# Nanobody substitutions against a Bacillales thioredoxin

The target is a thiol-disulfide isomerase/thioredoxin from Bacillales.

Target sequence: MQEITSTELNQSLQEKESVALFVYTPMCGTCKLAARMLDIMHETLPTVPLYQININTAPALAEQWQVTSVPALLIFHRNELLERHYAIQSVGFLYDVLKPLA

Starting nanobody, numbered sequentially: QVQLVESGGGVVQPGRSLRLSCAASGSDFIVLRMGWYRQAPGKQRELVASITRQDDLTNYADSVKGRFTISRDNSKNTMYLQMNSLKPEDTAVYYCYAIARILRGGRFTSLEDYWGQGTQVTVSS

Backbone model:
Amino acid sequence: MQEITSTELNQSLQEKESVALFVYTPMCGTCKLAARMLDIMHETLPTVPLYQININTAPALAEQWQVTSVPALLIFHRNELLERHYAIQSVGFLYDVLKPLA
Amino acid sequence: QVQLVESGGGVVQPGRSLRLSCAASGSDFIVLRMGWYRQAPGKQRELVASITRQDDLTNYADSVKGRFTISRDNSKNTMYLQMNSLKPEDTAVYYCYAIARILRGGRFTSLEDYWGQGTQVTVSS
């Protein structure tokens, strides 16, 4: 997955109809498991705009989009947040969530 | 399939109020976000207000902030727009909008946009 900044996120939200954003911290074991599953999803669904951001590099993001825990998968549509997923359960779950964005 | 039905439009004098409603009906769906868009003659359709299912996160156009209030009742899949202090500039067709995940066998299968037919709001003396 591509690592992005808040500025790059804002640009993608304006350019693309849908964006998926993985929010993590480096010292988070459950984030590492989620990242492996999302890397599989990125290979499976290469047309889905799927990015990652280290929340420590974008502290305003948590307040703006009300992210209360990591790992989190945020689903944006037309520059607005649709969903926050904190329970990143399986590749099957992720496929169901991400496939409609392709 | 999901159907959106608007109600509550009409003709009112400046400074008065209207309340719009939009009900989502159908089977096997979860509404993720609902909103109101409006289109005046010769203008592009614009967002007025939206509300998310998850945390009631609201968004308002600057031109309606402080005058309009969006709310929802998830038990009825219904959204409301309270429009106070109406101005002639608010005259437009108001469209209900929703985005929903469609379920099949308890699993998400698609993400779909839905639009209502529109309800006219006219503010004139």
């Amino acid at each position: 997955m591509q690592e992005i900044t808040s500025t790059e996120l804002n640009q993608s939200l304006q350019e693309k109809e849908s964006v998926a954003l993985f929010v993590y911290t480096p010292m988070c074991g459950t984030c590492k498991l989620a990242a492996r599953m999302l890397d599989i999803m990125h290979e499976t669904l290469p047309t889905v705009p799927l990015y990652q951001i280290n929340i420590n590099t974008a502290p305003a993001l948590a307040e703006q989009w009300q992210v209360t825990s990591v790992p989190a998968l945020l689903i944006f549509h037309r520059n607005e947040l649709l969903e926050r997923h904190y329970a990143i359960q399986s590749v099957g779950f992720l496929y169901d969530v991400l496939k409609p964005l392709a | 399939q999901v159907q959106l039905v608007e109600s509550g439009g009409g003709v009112v004098q400046p400074g008065r109020s209207l309340r719009l409603s939009c009900a989502a009906s159908g089977s096997d769906f979860i509404v993720l976000r609902m909103g109101w868009y409006r289109q005046a003659p010769g203008k592009q359709r614009e967002l007025v207000a939206s509300i998310t299912r998850q945390d009631d996160l609201t968004n308002y156009a600057d031109s309606v902030k402080g005058r309009f209030t969006i709310s929802r009742d998830n038990s009825k899949n219904t959204m409301y727009l309270q429009m106070n202090s109406l101005k002639p500039e608010d005259t437009a067709v108001y469209y209900c909008y929703a985005i929903a995940r469609i379920l099949r066998g308890g699993r998400f299968t698609s993400l779909e946009d839905y639009w209502g037919q529109g309800t006219q709001v006219t503010v004139s003396s």

All structures and binding effects here come from computation, not experiment.

## Mutant 1

Q: The starting nanobody has no reliable modelled placement on the target. Does changing its Leu32 to Ala (CDR1) and Thr52 to Val (CDR2) make it stickier?

A: Yes, it is predicted to be stickier, and it becomes the parent sequence, the best design so far. Ala32 rests against target Leu82, while Val52 grazes target Leu81 and Leu82. Small nonpolar side chains may suit this greasy strand, though neither substitution is tested alone.

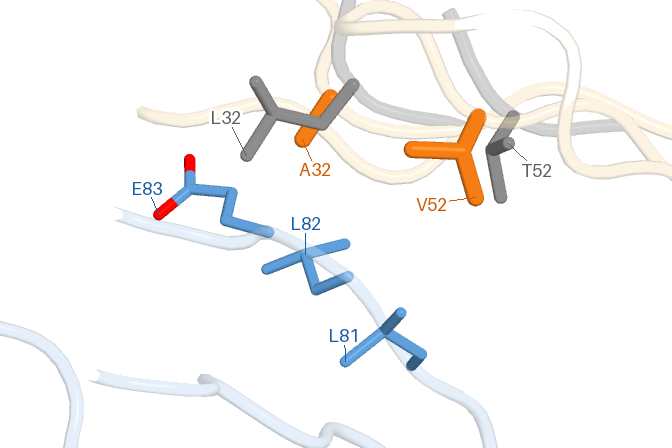
Leu32 to Ala and Thr52 to Val near target Leu81, Leu82 and Glu83, with old side chains gray, new ones orange and target residues blue. The close-ups each come from a single predicted structure, whose polar contacts are dashed; the discussion ignores those that don't recur across predictions.

## Mutant 2

Q: In CDR3, Ile99 lies against target His77 and Leu82, and Arg107 forms a salt bridge with target Asp96. Is a mutant with Ile99 to Pro and Arg107 to Asp a worse binder than the parent sequence?

A: Yes, it is predicted to be far worse, with no dependable pose. Proline may distort the loop, and aspartate would bring a like charge toward target Asp96.

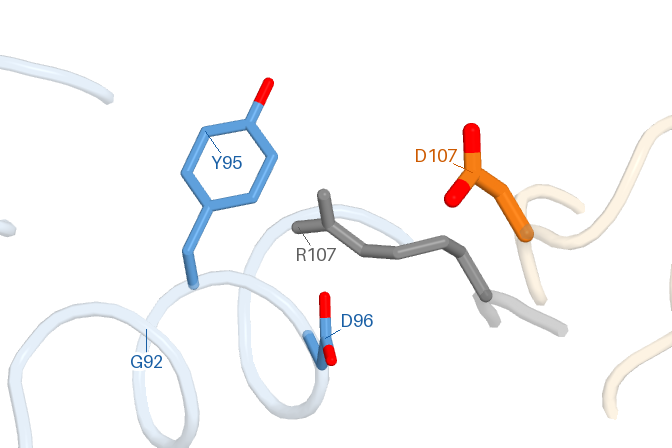
Arg107 to Asp, overlaid on the parent pose, near target Gly92, Tyr95 and Asp96.

## Mutant 3

Q: Asn59 in CDR2 hydrogen-bonds to target Glu80, and Arg107 pairs with target Asp96. Do Asn59 to Lys and Arg107 to Ala improve complementarity?

A: No, predicted binding worsens. Lys59 forms a salt bridge with target Glu80, but Ala107 makes no lasting contact, and binder Gln54 and Phe108 lose their packing. The new charge pair apparently cannot offset these losses.

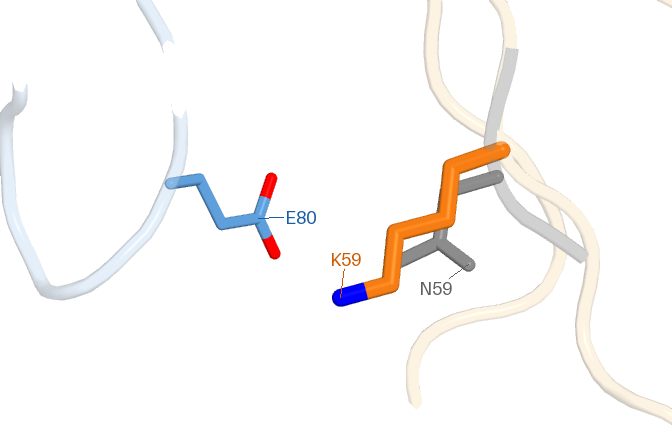
Asn59 to Lys beside target Glu80.

## Mutant 4

Q: Ala32 touches target Leu82, and Phe108 in CDR3 leans on target Asp96. How do Ala32 to Leu and Phe108 to Trp affect binding?

A: Negatively, by prediction, and the placement becomes uncertain. Both substitutions add bulk, so crowding at either site is plausible.

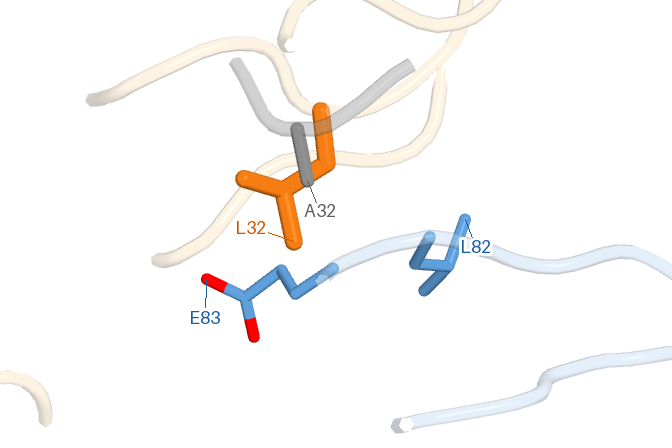
Ala32 to Leu near target Leu82 and Glu83.

## Mutant 5

Q: Arg107 bridges to Asp96 on a target helix. Does Arg107 to Ile alone make the binder stickier?

A: No, it is modelled as less sticky. Ile107 finds no steady partner, binder Arg101 and Phe108 lose packing, and binder Arg33 loses its hydrogen bond to the backbone of target Leu81. The salt bridge probably helps seat this parent sequence.

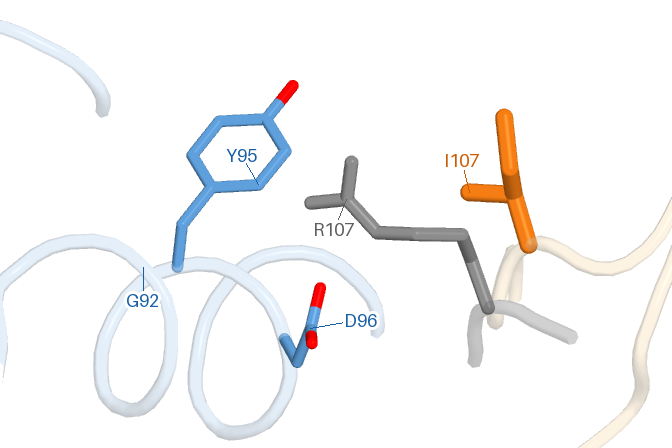
Arg107 to Ile near target Gly92, Tyr95 and Asp96.

## Mutant 6

Q: Val52 skims target Leu81 and Leu82, while Leu111 in CDR3 presses on target His77 and Leu82. Is a mutant with Val52 to Thr and Leu111 to Val worse at binding?

A: Yes, far worse in the model, with no reliable placement. Threonine adds polarity beside two leucines, and the shorter valine may leave a gap. Either could be responsible.

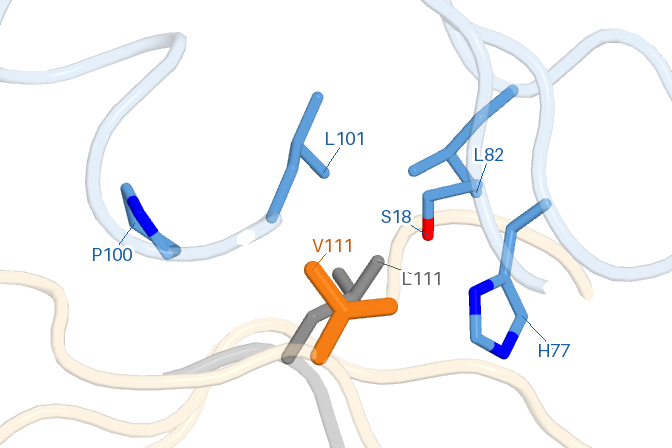
Leu111 to Val among target His77, Leu82, Pro100 and Leu101.

## Mutant 7

Q: Leu57 in CDR2 contacts target Gln66 and Leu81, and Phe108 contacts target Asp96. Do Leu57 to Met and Phe108 to Tyr improve the fit?

A: No, predicted binding is about unchanged, so the parent sequence stays. Met57 keeps only target Gln66, Tyr108 still meets target Asp96, and binder Gln54 stops packing on target Glu83. Both sites seem to tolerate similar side chains.

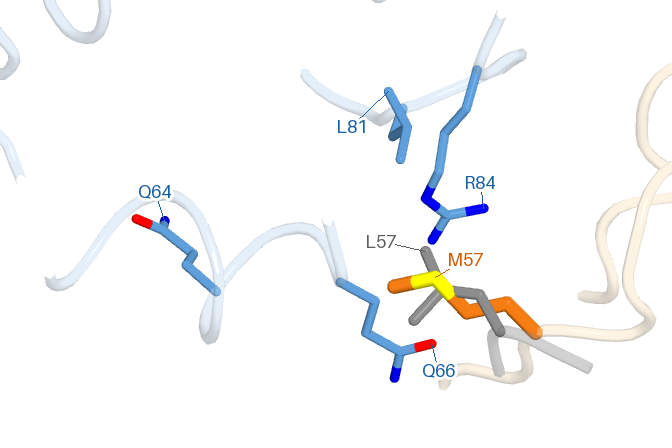
Leu57 to Met near target Gln66, Leu81 and Arg84.

## Mutant 8

Q: Arg33 in CDR1 lies along target Glu80 and hydrogen-bonds to the backbone there and at Leu81. Asp113 in CDR3 hydrogen-bonds to target His77 and pairs with target Arg78. What is the effect of Arg33 to Lys and Asp113 to Asn?

A: Strongly negative, as computed, with no trustworthy pose. These conservative substitutions remove arginine's forked hydrogen-bonding group and aspartate's charge, and either loss may matter.

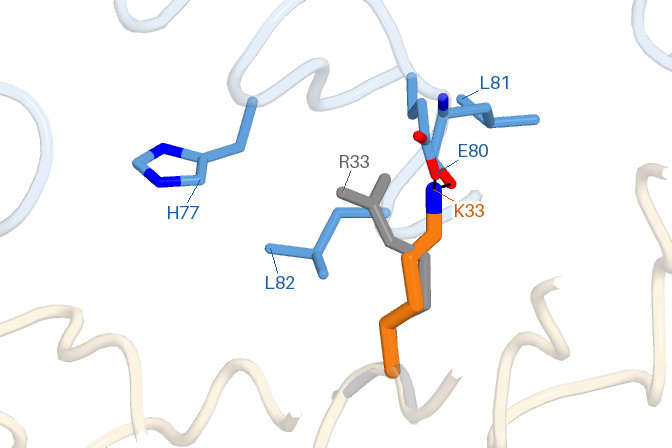
Arg33 to Lys near target His77, Glu80, Leu81 and Leu82.

## Mutant 9

Q: Asp28 in CDR1 has no regular target partner, whereas Arg107 has target Asp96. Do Asp28 to Gly and Arg107 to Ile make the binder stickier?

A: No, it is expected to be less sticky. Neither new residue holds a contact. Binder Leu111 gains packing on target Leu101 and binder Asp113 on target Arg78, while binder Gln54 loses its packing. As in mutant 5, the missing salt bridge is the likely cause.

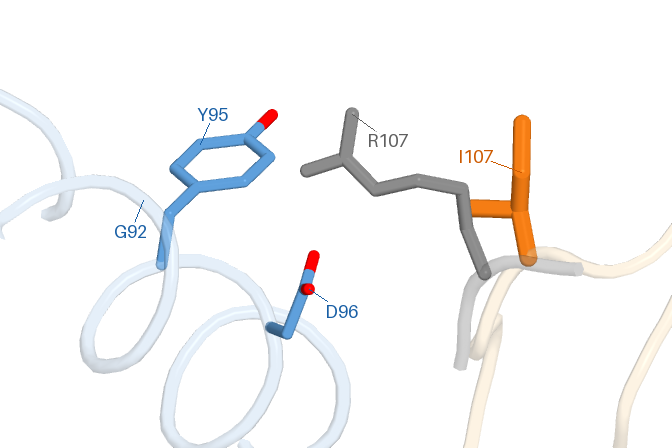
Arg107 to Ile beside target Gly92, Tyr95 and Asp96.

## Mutant 10

Q: Arg33 packs against target Glu80 and bonds to the backbone of target Glu80 and Leu81. Is the Arg33 to Tyr mutant a worse binder?

A: No, it is predicted to be better and becomes the parent sequence. Tyr33 hydrogen-bonds to target Glu80 and packs against both it and Leu82, suggesting that a ring with a polar tip suits this mixed surface.

Target Glu80 also gains a hydrogen bond from framework Tyr37 and packing from binder Ile99, and binder Leu57 reaches target Arg84. These gains seem to outweigh lost packing by binder Arg101 and Phe108 and the lost bond from binder Asp113 to target His77.

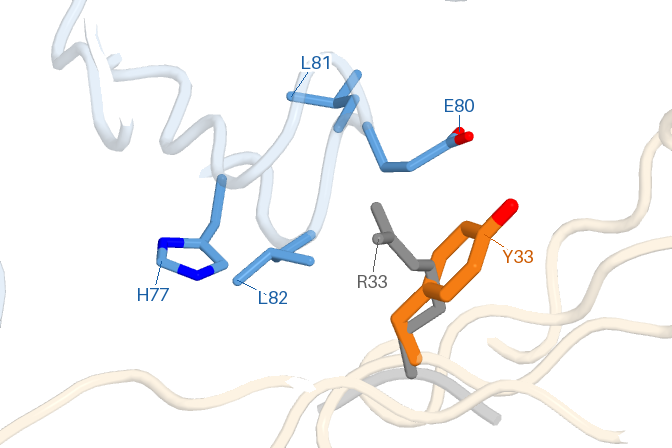
Arg33 to Tyr near target His77, Glu80, Leu81 and Leu82.

## Mutant 11

Q: Arg101 in CDR3 pairs with target Glu83 and hydrogen-bonds to the backbone of target Val97. Asp113 packs and pairs with target Arg78. Do Arg101 to Asp and Asp113 to Leu improve complementarity?

A: No, modelled binding worsens sharply, and no credible pose remains. Neither salt bridge can form, and Asp101 would probably repel target Glu83.

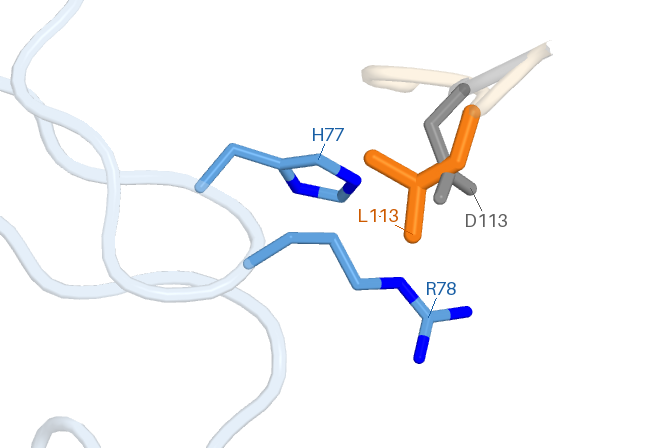
Asp113 to Leu, overlaid on the parent pose, near target His77 and Arg78.

## Mutant 12

Q: Phe108 now only brushes target Pro100, while Leu111 sits against target His77, Leu82 and Leu101. What is the effect of Phe108 to Asn and Leu111 to Ile?

A: Positive, by prediction, and both are carried forward. Asn108 packs on target Pro100 and Ile111 keeps all three partners, although binder Leu57 loses target Arg84. Position 108 apparently needs no ring, and isoleucine may fit the hydrophobic patch better, but the credit cannot be divided.

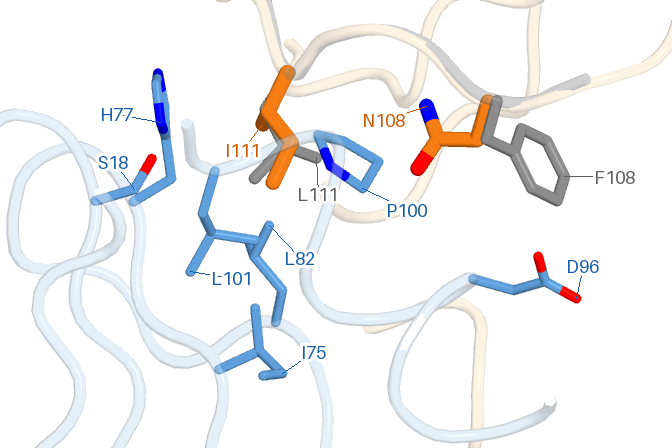
Leu111 to Ile and Phe108 to Asn near target His77, Leu82, Asp96, Pro100 and Leu101.

## Mutant 13

Q: Tyr33 engages target Glu80 and Leu82, and Ser110 in CDR3 just reaches target Pro100. Do Tyr33 to Asp and Ser110 to Val make the binder stickier?

A: No, it is predicted to be much less sticky, with no settled placement. Aspartate gives up the ring and probably repels target Glu80, though Val110 may also contribute.

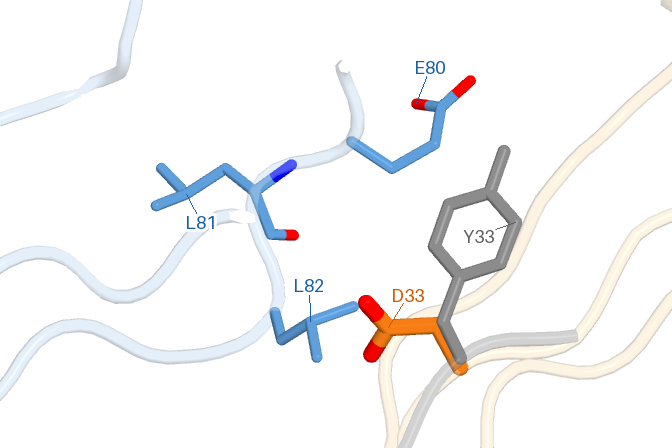
Tyr33 to Asp, overlaid on the parent pose, near target Glu80, Leu81 and Leu82.

## Mutant 14

Q: Leu57 rests on target Gln66, and Thr109 in CDR3 grazes target Pro100. Is a mutant with Leu57 to Ile and Thr109 to His worse at binding?

A: No, it is computed to be better and becomes the parent sequence. Ile57 contacts target Gln66 and Arg84, while His109 still only grazes target Pro100. The backbone of binder Thr58 now bonds to target Gln66, binder Arg101 packs on target Val97, and binder Asn108 bonds to the backbone of target Asp96. Both loops may settle closer, but neither substitution is isolated.

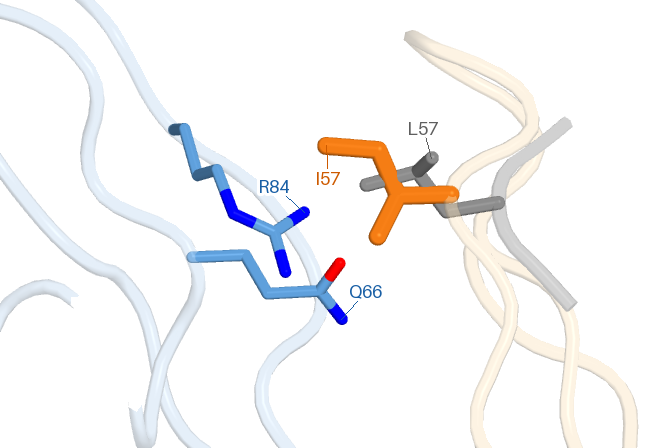
Leu57 to Ile near target Gln66 and Arg84.

## Mutant 15

Q: Tyr33 and Ile99 both pack against target Glu80 and Leu82. Tyr33 also hydrogen-bonds to that glutamate, and Ile99 touches target His77. Do Tyr33 to Leu and Ile99 to Leu improve the fit?

A: No, predicted binding falls steeply and the pose becomes unreliable. Leu33 cannot supply the hydrogen bond, and Leu99 branches differently, so hydrophobicity alone seems insufficient.

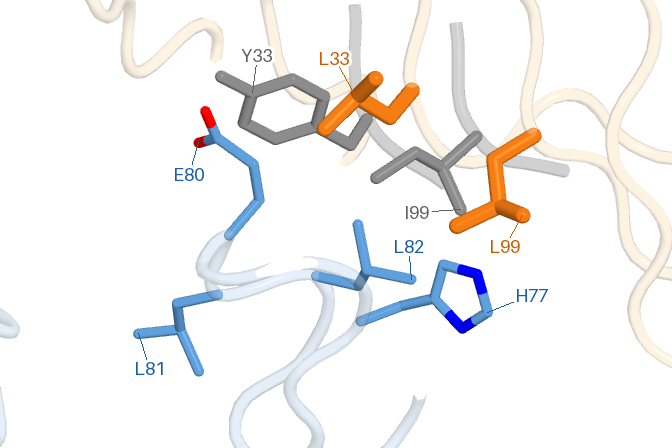
Tyr33 to Leu and Ile99 to Leu near target His77, Glu80, Leu81 and Leu82.

## Mutant 16

Q: Arg101 engages target Glu83 and Val97, while His109 lightly touches target Pro100. What do Arg101 to Asn and His109 to Phe do to binding?

A: The predicted effect is strongly negative, with no convincing pose. Asparagine lacks arginine's reach and charge, a likely explanation, though Phe109 cannot be ruled out.

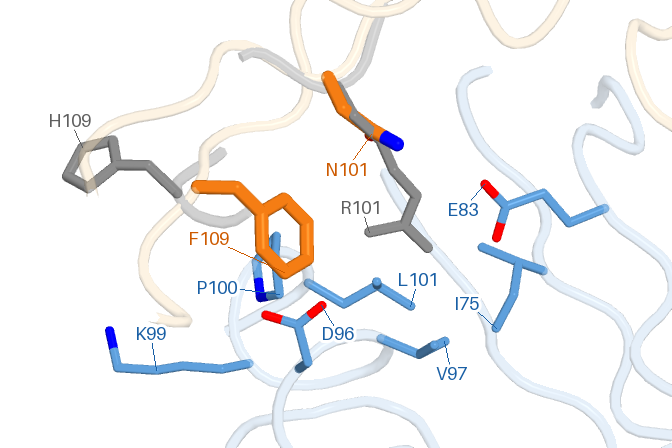
Arg101 to Asn and His109 to Phe, overlaid on the parent pose, near target Glu83, Val97 and Pro100.

## What the predictions favor

Mutant 14 is the best overall, with a confidently modelled interface and far better predicted binding than the start. It carries Ala32, Tyr33, Val52, Ile57, Asn108, His109 and Ile111.

Final sequence: QVQLVESGGGVVQPGRSLRLSCAASGSDFIVAYMGWYRQAPGKQRELVASIVRQDDITNYADSVKGRFTISRDNSKNTMYLQMNSLKPEDTAVYYCYAIARILRGGRNHSIEDYWGQGTQVTVSS

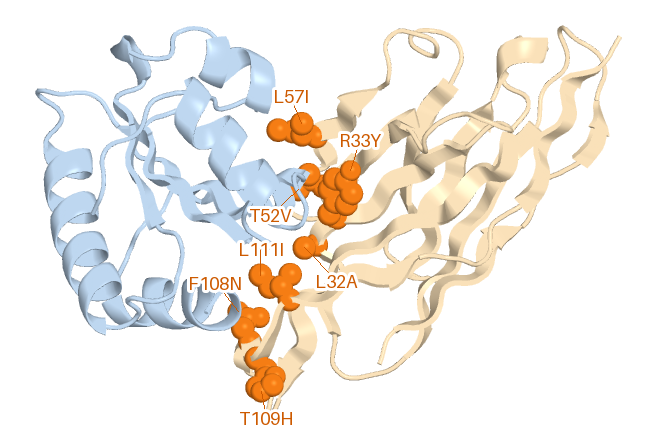
The final complex, with the target pale blue, the binder pale orange and side chains that differ from the start as orange spheres.

The predictions favor close nonpolar packing around target Leu82, using a small binder residue at 32 and isoleucines at 99 and 111. Binder position 33 favors tyrosine, which covers that leucine and joins binder Tyr37 in bonding to target Glu80. At the edges, binder Ile57 packs on target Gln66 and Arg84, and polar Asn108 bonds to target Asp96.

Matched charges surround this core: binder Arg101 with target Glu83, binder Asp113 with target Arg78, and binder Asp55 with target Arg84. Binder Arg107 helps earlier designs, although its salt bridge is not among the final contacts.

The predictions argue against acids facing target Glu80, Glu83 or Asp96, against removing those charge pairs, and against extra bulk at binder position 32 or a shorter side chain at 111. Most of these warnings come from paired substitutions, so each remains an inference.